# Nanobody design review: a Natrialbaceae metal-binding protein

The target is a metal-binding protein from Natrialbaceae, or possibly one domain of it.

Target sequence: MRRDELINLHALLREIRGAMADRGDVHPEAFAAYDHQRTRPMHVHRAKRDHKRAVRLLLWGIVRSITVETEVPAPRQ

The site is mostly helical. Target L9, L12, L13, I16, A19 and M20 form one hydrophobic stretch, and target L59, W60, I62, V63 and I66 form another, with the charged E15, R23 and R56 alongside.

Starting nanobody (VHH): QVQLVETGGGLVQAGGSLRLSCAASGRTFSSYFMAWFRQAPGTEREFVALITSGGITLYADSVKGRFVISRDNDKNMAYLQMNSLKSEDTAIYYCGAFILTSGGGSGGRVVFYYWGQGTQVTVSS

Co-folded model of the target and the binder:
Amino acid sequence: MRRDELINLHALLREIRGAMADRGDVHPEAFAAYDHQRTRPMHVHRAKRDHKRAVRLLLWGIVRSITVETEVPAPRQ
Amino acid sequence: QVQLVETGGGLVQAGGSLRLSCAASGRTFSSYFMAWFRQAPGTEREFVALITSGGITLYADSVKGRFVISRDNDKNMAYLQMNSLKSEDTAIYYCGAFILTSGGGSGGRVVFYYWGQGTQVTVSS
């Protein structure tokens, strides 16, 4: 994956987290590891590996928030 | 609204392989993050694999190196290739989708979560 594509993905995942949080769908502890590290999408000069680590931490937080919200796949309709 | 249909489950011997497919309906499939979760009786649903719209993959440690998630945006499909299957892989496997879209009429952002009904995978020893 190109560096600029990785940074764009990092930014998109921040947007997804924000939208989930606005709906109350975020499990706050799920993102603690991301919040502890300091790389943000605007830090375009930080290493590709730092952005990749940040992306993985955001993905884990998102996945954990969904798992907690939907324990068994029962339609909420 | 998105509908997801899983196929490809079945009975397989330990050490064998199986490929799950997830057909997604709806516009903008290329914008979805696709994921597989699984659930065995008496356990919580467990994350298996995820692929972003941009092709970055994430795997649970228990399946890393054995399972491969992929997608075909032209066919609106996600796939889970499961190799070197073990009895502990026995579960109902669920395909899931995330989408980020503009909010209806307000211009805000909304994330939707959609799940299929699941497909049974049974690994005999």
């Amino acid at each position: 994956m190109r560096r600029d594509e990785l940074i764009n993905l990092h930014a998109l995942l921040r947007e997804i987290r924000g939208a989930m949080a606005d709906r109350g769908d975020v499990h706050p502890e799920a993102f603690a590891a991301y919040d502890h590290q300091r790389t943000r999408p605007m830090h375009v000069h930080r290493a590709k590996r730092d952005h990749k680590r940040a992306v993985r931490l955001l993905l884990w937080g998102i996945v954990r928030s969904i798992t907690v919200e939907t324990e068994v796949p029962a339609p909420r309709q | 609204q998105v509908q997801l249909v899983e196929t490809g489950g079945g009975l397989v011997q330990a050490g064998g392989s199986l490929r799950l497919s997830c057909a997604a309906s709806g516009r903008t499939f290329s914008s979805y993050f696709m994921a597989w979760f699984r659930q065995a009786p008496g356990t919580e649903r467990e994350f298996v694999a995820l692929i972003t719209s941009g092709g970055i993959t994430l795997y649970a440690d228990s399946v890393k190196g054995r399972f491969v998630i992929s997608r075909d945006n032209d066919k609106n499909m996600a796939y889970l290739q499961m190799n070197s299957l073990k009895s502990e892989d026995t579960a109902i496997y669920y395909c899931g989708a995330f989408i980020l879209t503009s909010g209806g009429g307000s211009g805000g952002r909304v994330v939707f979560y959609y799940w299929g009904q699941g497909t049974q995978v049974t690994v005999s020893s």

Numbering is sequential along each chain, not by an antibody scheme, and residues belong to the binder unless marked as the target's. All structures and outcomes here are computational predictions, with no experimental measurements behind them.

At the start, F33 in CDR1 lies against target L12, L13 and I16, while CDR2 covers target M1, L9 and L59. CDR3 spans both hydrophobic stretches, and framework F37, F47 and W115 together meet target W60, V63 and I66. Each round modifies the reference, the best design so far, and is judged against it.

## 1. T28G

T28 in CDR1 has no lasting contact with the target. Replacing it with glycine leaves predicted affinity about level, and the change is not kept. G28 makes no stable contact either. The pose shifts, bringing L58 against target M1 and L9 and parting V111 from target I16, but the threonine itself appears dispensable.

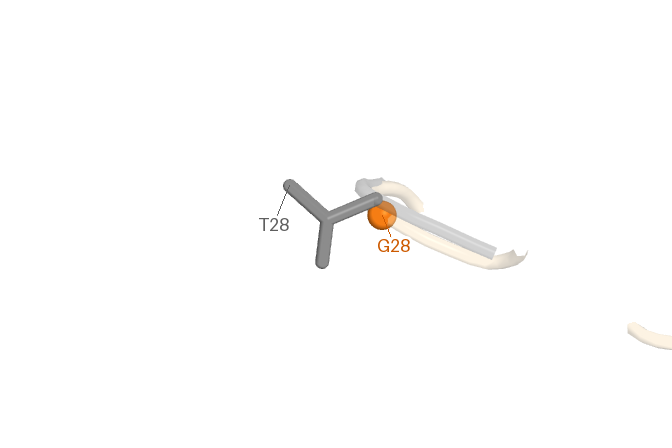
T28G with the old binder laid onto the new pose, the old side chain gray and the new orange; target residues, blue in close-ups, are too distant to appear. Dashes in these pictures mark polar contacts in a single prediction; the text counts only contacts that most of the models share.

## 2. L50F

L50 in CDR2 rests against target L59. The calculation has no real preference between leucine and phenylalanine, so L50 stays. F50 meets the same residue, while F98 loses target I62 and V111 loses target I16. The larger ring seems to be accommodated without adding useful packing.

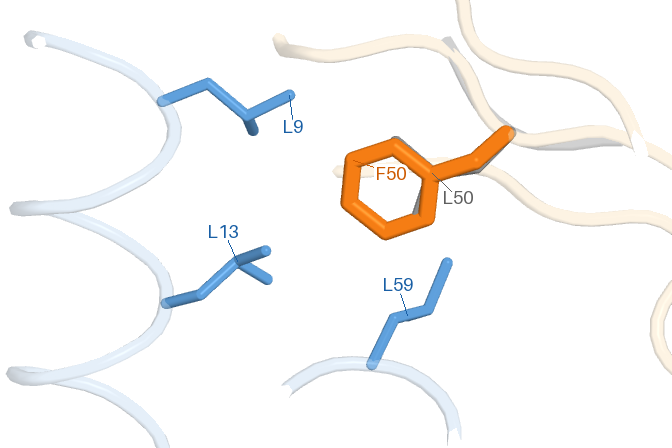
L50F with target L9, L13 and L59, the old binder laid onto the new pose.

## 3. Y113H

Y113 in CDR3 lies against target M20 and I66. With histidine, the design is about as likely to bind, by the model, and tyrosine is retained. H113 has no persistent partner, and F33 loses target L12 and I16 as the pose shifts. A new backbone hydrogen bond between T57 and target R56 may offset those losses.

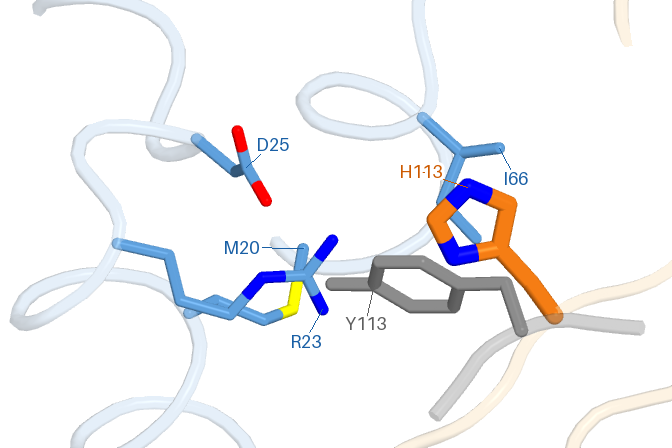
Y113H with target M20, R23, D25 and I66.

## 4. T101I and V110G

Neither T101 nor V110, both in CDR3, holds a steady contact with the target. Changing them together brings a large predicted gain, and this design becomes the reference.

The new residues only graze the target, I101 at target I16 and G110 at target I16 and A19. The pose shifts, however: T57 gains a backbone hydrogen bond to target R56, L58 settles against that arginine, and K64 no longer sits near its like charge. R109 reaches target A19, while F33 leaves target L12 and I16. A reseated binder may explain the gain, but neither change can be credited alone.

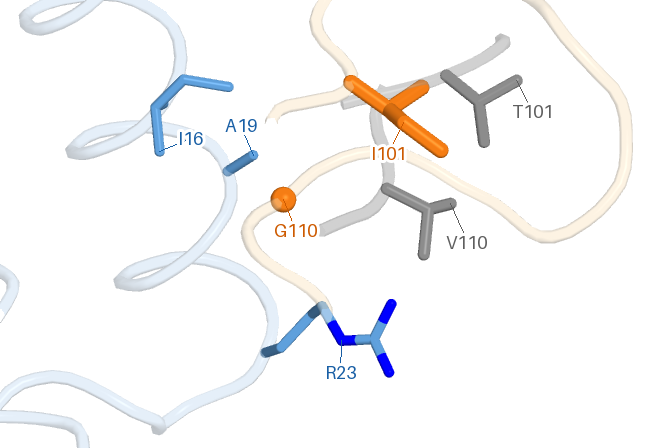
V110G and T101I with target I16, A19 and R23.

## 5. R109K

R109 in CDR3 now contacts target A19 and makes a backbone hydrogen bond to target R23. Predicted affinity holds steady with lysine, and the reference stands. K109 loses the alanine contact but keeps the hydrogen bond and the positive charge, suggesting that arginine's guanidinium group is not essential.

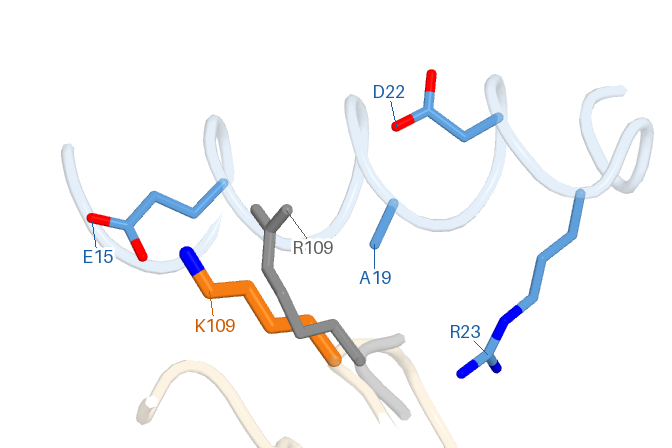
R109K with target E15, A19, D22 and R23.

## 6. Y113H

Histidine is tried again, now in a reference where Y113 leans on target I66. The change is predicted to diminish binding and is dropped. H113 loses that contact and only brushes target E71, probably because its smaller, more polar ring covers isoleucine poorly. The contrast with round 3 suggests that tolerance here depends on the surrounding loop and pose.

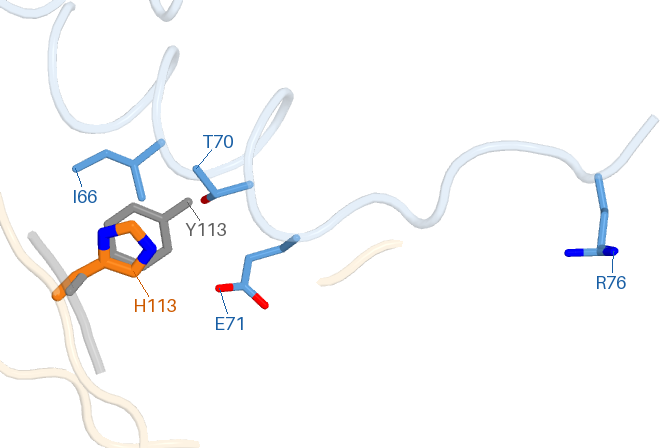
Y113H with target I66, T70, E71 and R76.

## 7. R109L and Y113N

Two CDR3 residues change: R109, which contacts target A19 and R23, and Y113, which covers target I66. Predicted affinity falls sharply, and neither change is kept. L109 nestles against target E15, I16 and A19 but lacks the backbone hydrogen bond to target R23, while N113 scarcely reaches target I66. Losing the ring plausibly contributes, though its cost cannot be separated from that of losing the arginine.

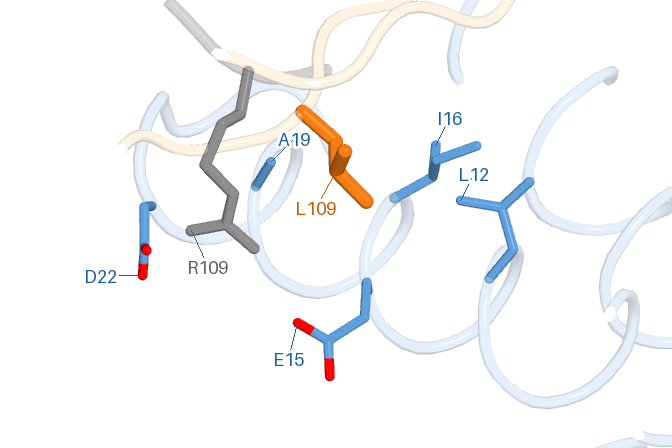
R109L with target L12, E15, I16, A19 and D22.

## 8. L58D and S102D

L58 in CDR2 sits against target R56, L59 and W60, and S102 in CDR3 against target E15. The pair of aspartates is disfavored by the calculation and set aside.

D58 contacts target M1 and forms salt bridges with target K52 and R56, while D102 has no stable partner. The pose shifts, and F47 loses target W60 and V63. The salt bridges may not repay the lost hydrophobic packing, or D102 may be repelled by target E15; either change could be responsible.

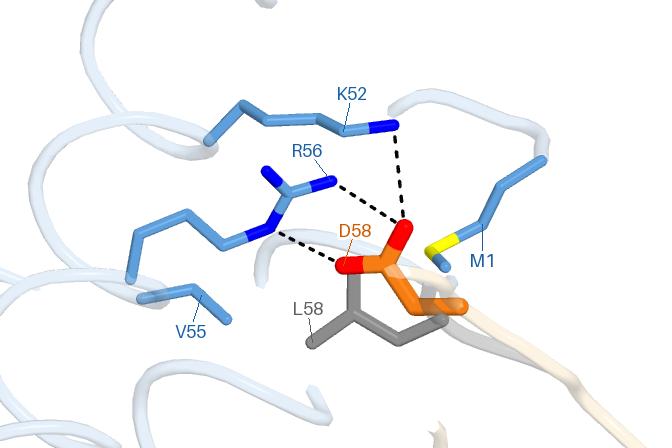
L58D with target M1, K52, V55 and R56, the old binder laid onto the new pose.

## 9. Y113E

Glutamate replaces the Y113 ring that lies on target I66. The result is a predicted loss, so tyrosine stays. E113 hydrogen-bonds to target T70 but gives up the isoleucine, and R109 loses its backbone bond to target R23. A polar contact seems a poor trade for covering this hydrophobic surface.

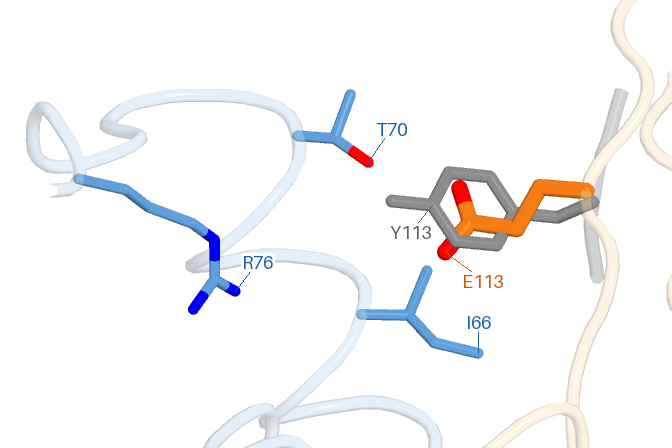
Y113E with target I66, T70 and R76.

## 10. G110L

G110 in CDR3 lightly contacts target I16 and A19. Leucine makes the design far less likely to bind, by the model, and is not adopted. L110 merely skims target A19. In the shifted pose, F33 trades target L59 for L12 and I16, F47 loses target W60, and T52 loses target L59. The hydrophobic side chain may disturb the fit while finding little to bury itself against.

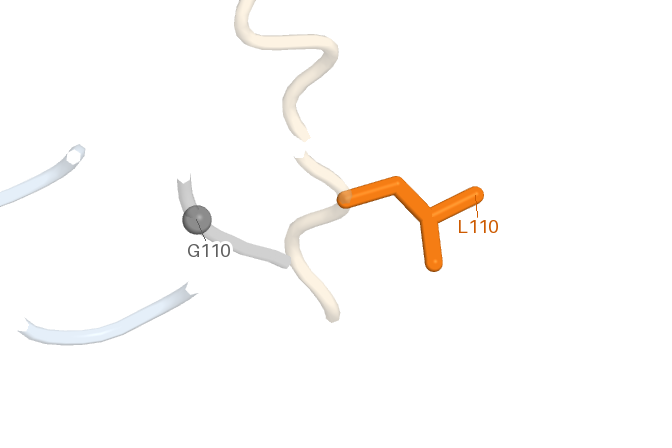
G110L with the old binder laid onto the new pose and no target residue near enough to draw.

## 11. G110Q

The same glycine, at the fringe of target I16 and A19, becomes glutamine. Predicted affinity rises, and Q110 joins I101 in the new reference.

Q110 also just grazes target A19. The pose shifts so that F33 engages target L12, L13 and I16, although L58 leaves target R56 and R109 loses its bond to target R23. Size alone therefore cannot explain the leucine result. A polar amide may suit this marginal position better than a hydrocarbon, but the direct contacts do not account for the difference.

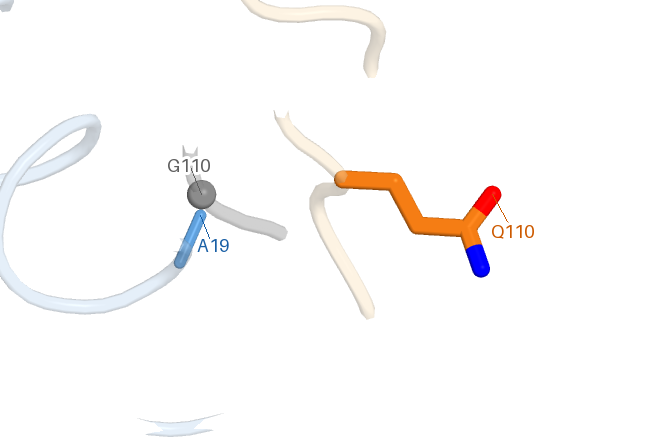
G110Q with target A19, the old binder laid onto the new pose.

## 12. F98L

F98 in CDR3 sits among target I16, I62 and I66. Leucine is predicted to boost binding and is carried forward. L98 keeps target I16 and I66 but not I62. Elsewhere, Y113 gains target D25, and L100 loses target L12 and E15. A smaller hydrophobic side chain may fit between the isoleucines more comfortably and let the loop settle.

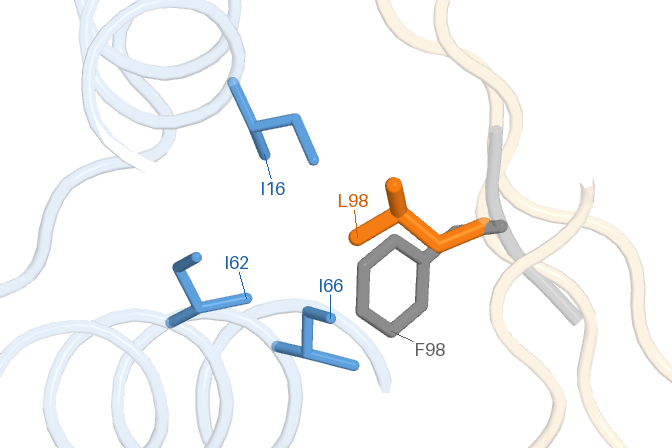
F98L with target I16, I62 and I66.

## 13. S102G and F112Y

In CDR3, S102 now has no regular partner and F112 only brushes target R23. Together the changes make little predicted difference, and neither is kept. G102 stays out of steady contact and Y112 remains peripheral, while L100 replaces R109 against target E15. Both changed positions appear to contribute little directly.

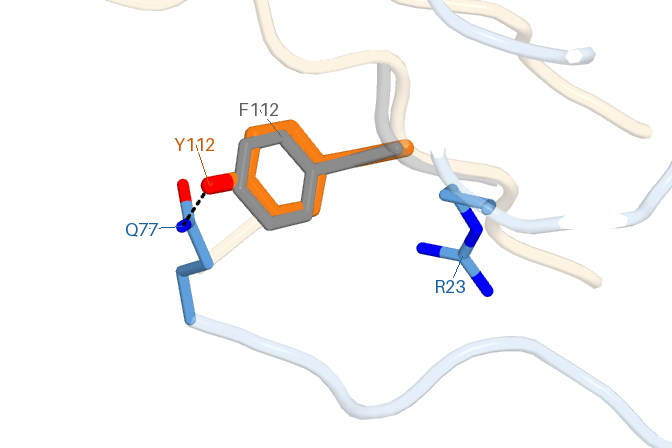
F112Y with target R23 and Q77.

## 14. Y59F and L98D

Y59 in CDR2 has a glancing contact with target W60, while L98 lies against target I16 and I66. The pair produces a large predicted loss and is discarded. The model cannot place this variant reliably, so its contacts are unknown. Burying a charge between isoleucines is a likelier cause than removing a peripheral hydroxyl, but neither change is tested alone.

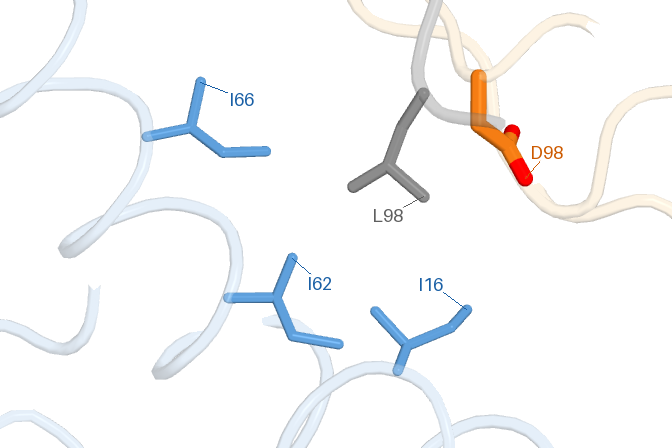
L98D with target I16, I62 and I66, the variant laid onto the earlier design's pose.

## 15. R109K

In the current reference, R109 lies along target E15 and forms a salt bridge with it. Lysine is neither favored nor disfavored by the calculation, and arginine remains. K109 preserves both interactions, so either long, positive side chain appears to serve.

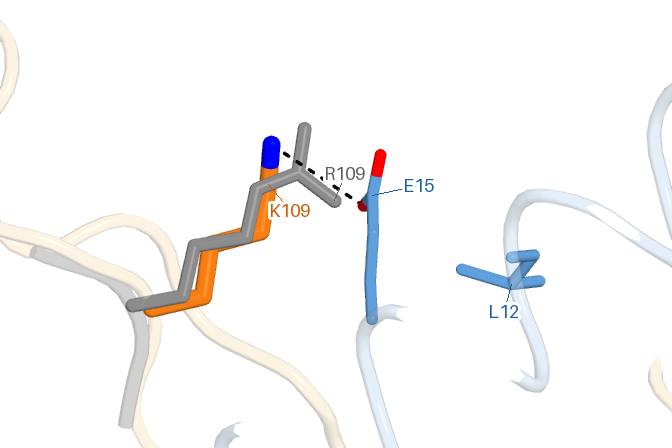
R109K with target L12 and E15.

## 16. Y113Q

Y113 now contacts target R23, D25 and I66, with a hydrogen bond to the aspartate. With glutamine, predicted affinity falls, and the reference is unchanged. Q113 still meets target I66 and hydrogen-bonds to the backbone of target T67, but it loses the other partners, and L98 loses target I16. Tyrosine probably bridges the hydrophobic patch and its polar rim better than a flexible amide can.

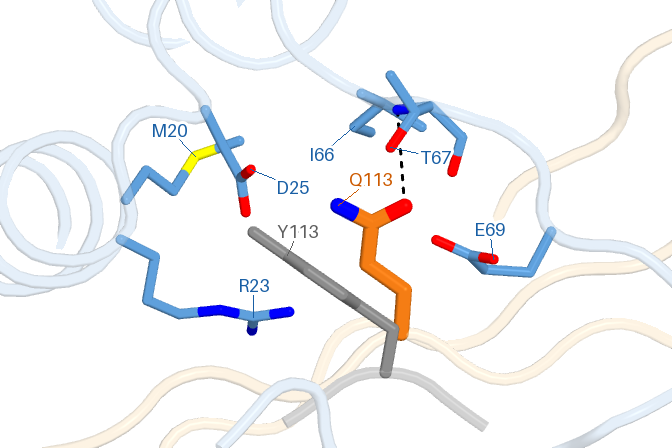
Y113Q with target M20, R23, D25, I66, T67 and E69.

## The resulting design and the target's preferences

The best design comes from round 12 and carries F98L, T101I and V110Q relative to the start. It shows a large predicted gain overall, and its interface is modelled with confidence.

Final sequence: QVQLVETGGGLVQAGGSLRLSCAASGRTFSSYFMAWFRQAPGTEREFVALITSGGITLYADSVKGRFVISRDNDKNMAYLQMNSLKSEDTAIYYCGALILISGGGSGGRQVFYYWGQGTQVTVSS

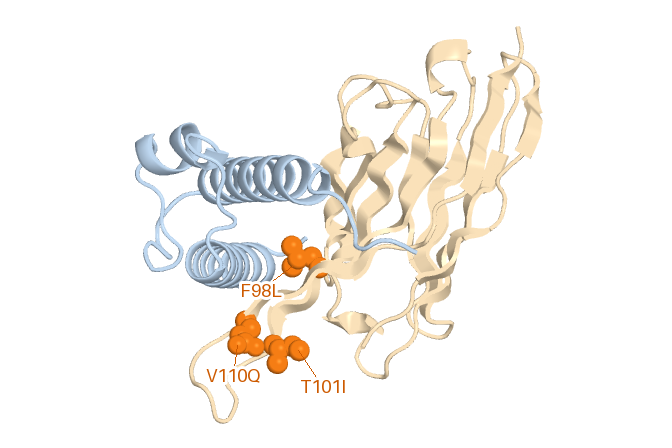
The whole final complex, with the target pale blue, the binder pale orange and the side chains that differ from the start as orange spheres.

The predictions favor broad hydrophobic coverage of both helical stretches. F33 covers target L12, L13 and I16, and V111 covers target A19 and M20 while making a backbone hydrogen bond to target R23. F47 and L58 share target W60, and F37, L98, Y113 and W115 surround target I66. Most of these binder positions are never varied, so their importance is inferred from contacts.

Among the tested positions, the calculation prefers leucine to phenylalanine at 98, and tyrosine at 113 once the CDR3 changes of round 4 are in place. At 109 it accepts arginine or lysine opposite target E15. At 110 it favors glutamine over glycine and strongly disfavors leucine. I101 belongs to the favored design, though its separate effect is unknown.

The predictions argue against exchanging hydrophobic packing for polar contacts. Glutamate and glutamine at 113 bring predicted losses despite new hydrogen bonds, and aspartate at 58 or 98 also looks unfavorable, although each is seen only alongside another change.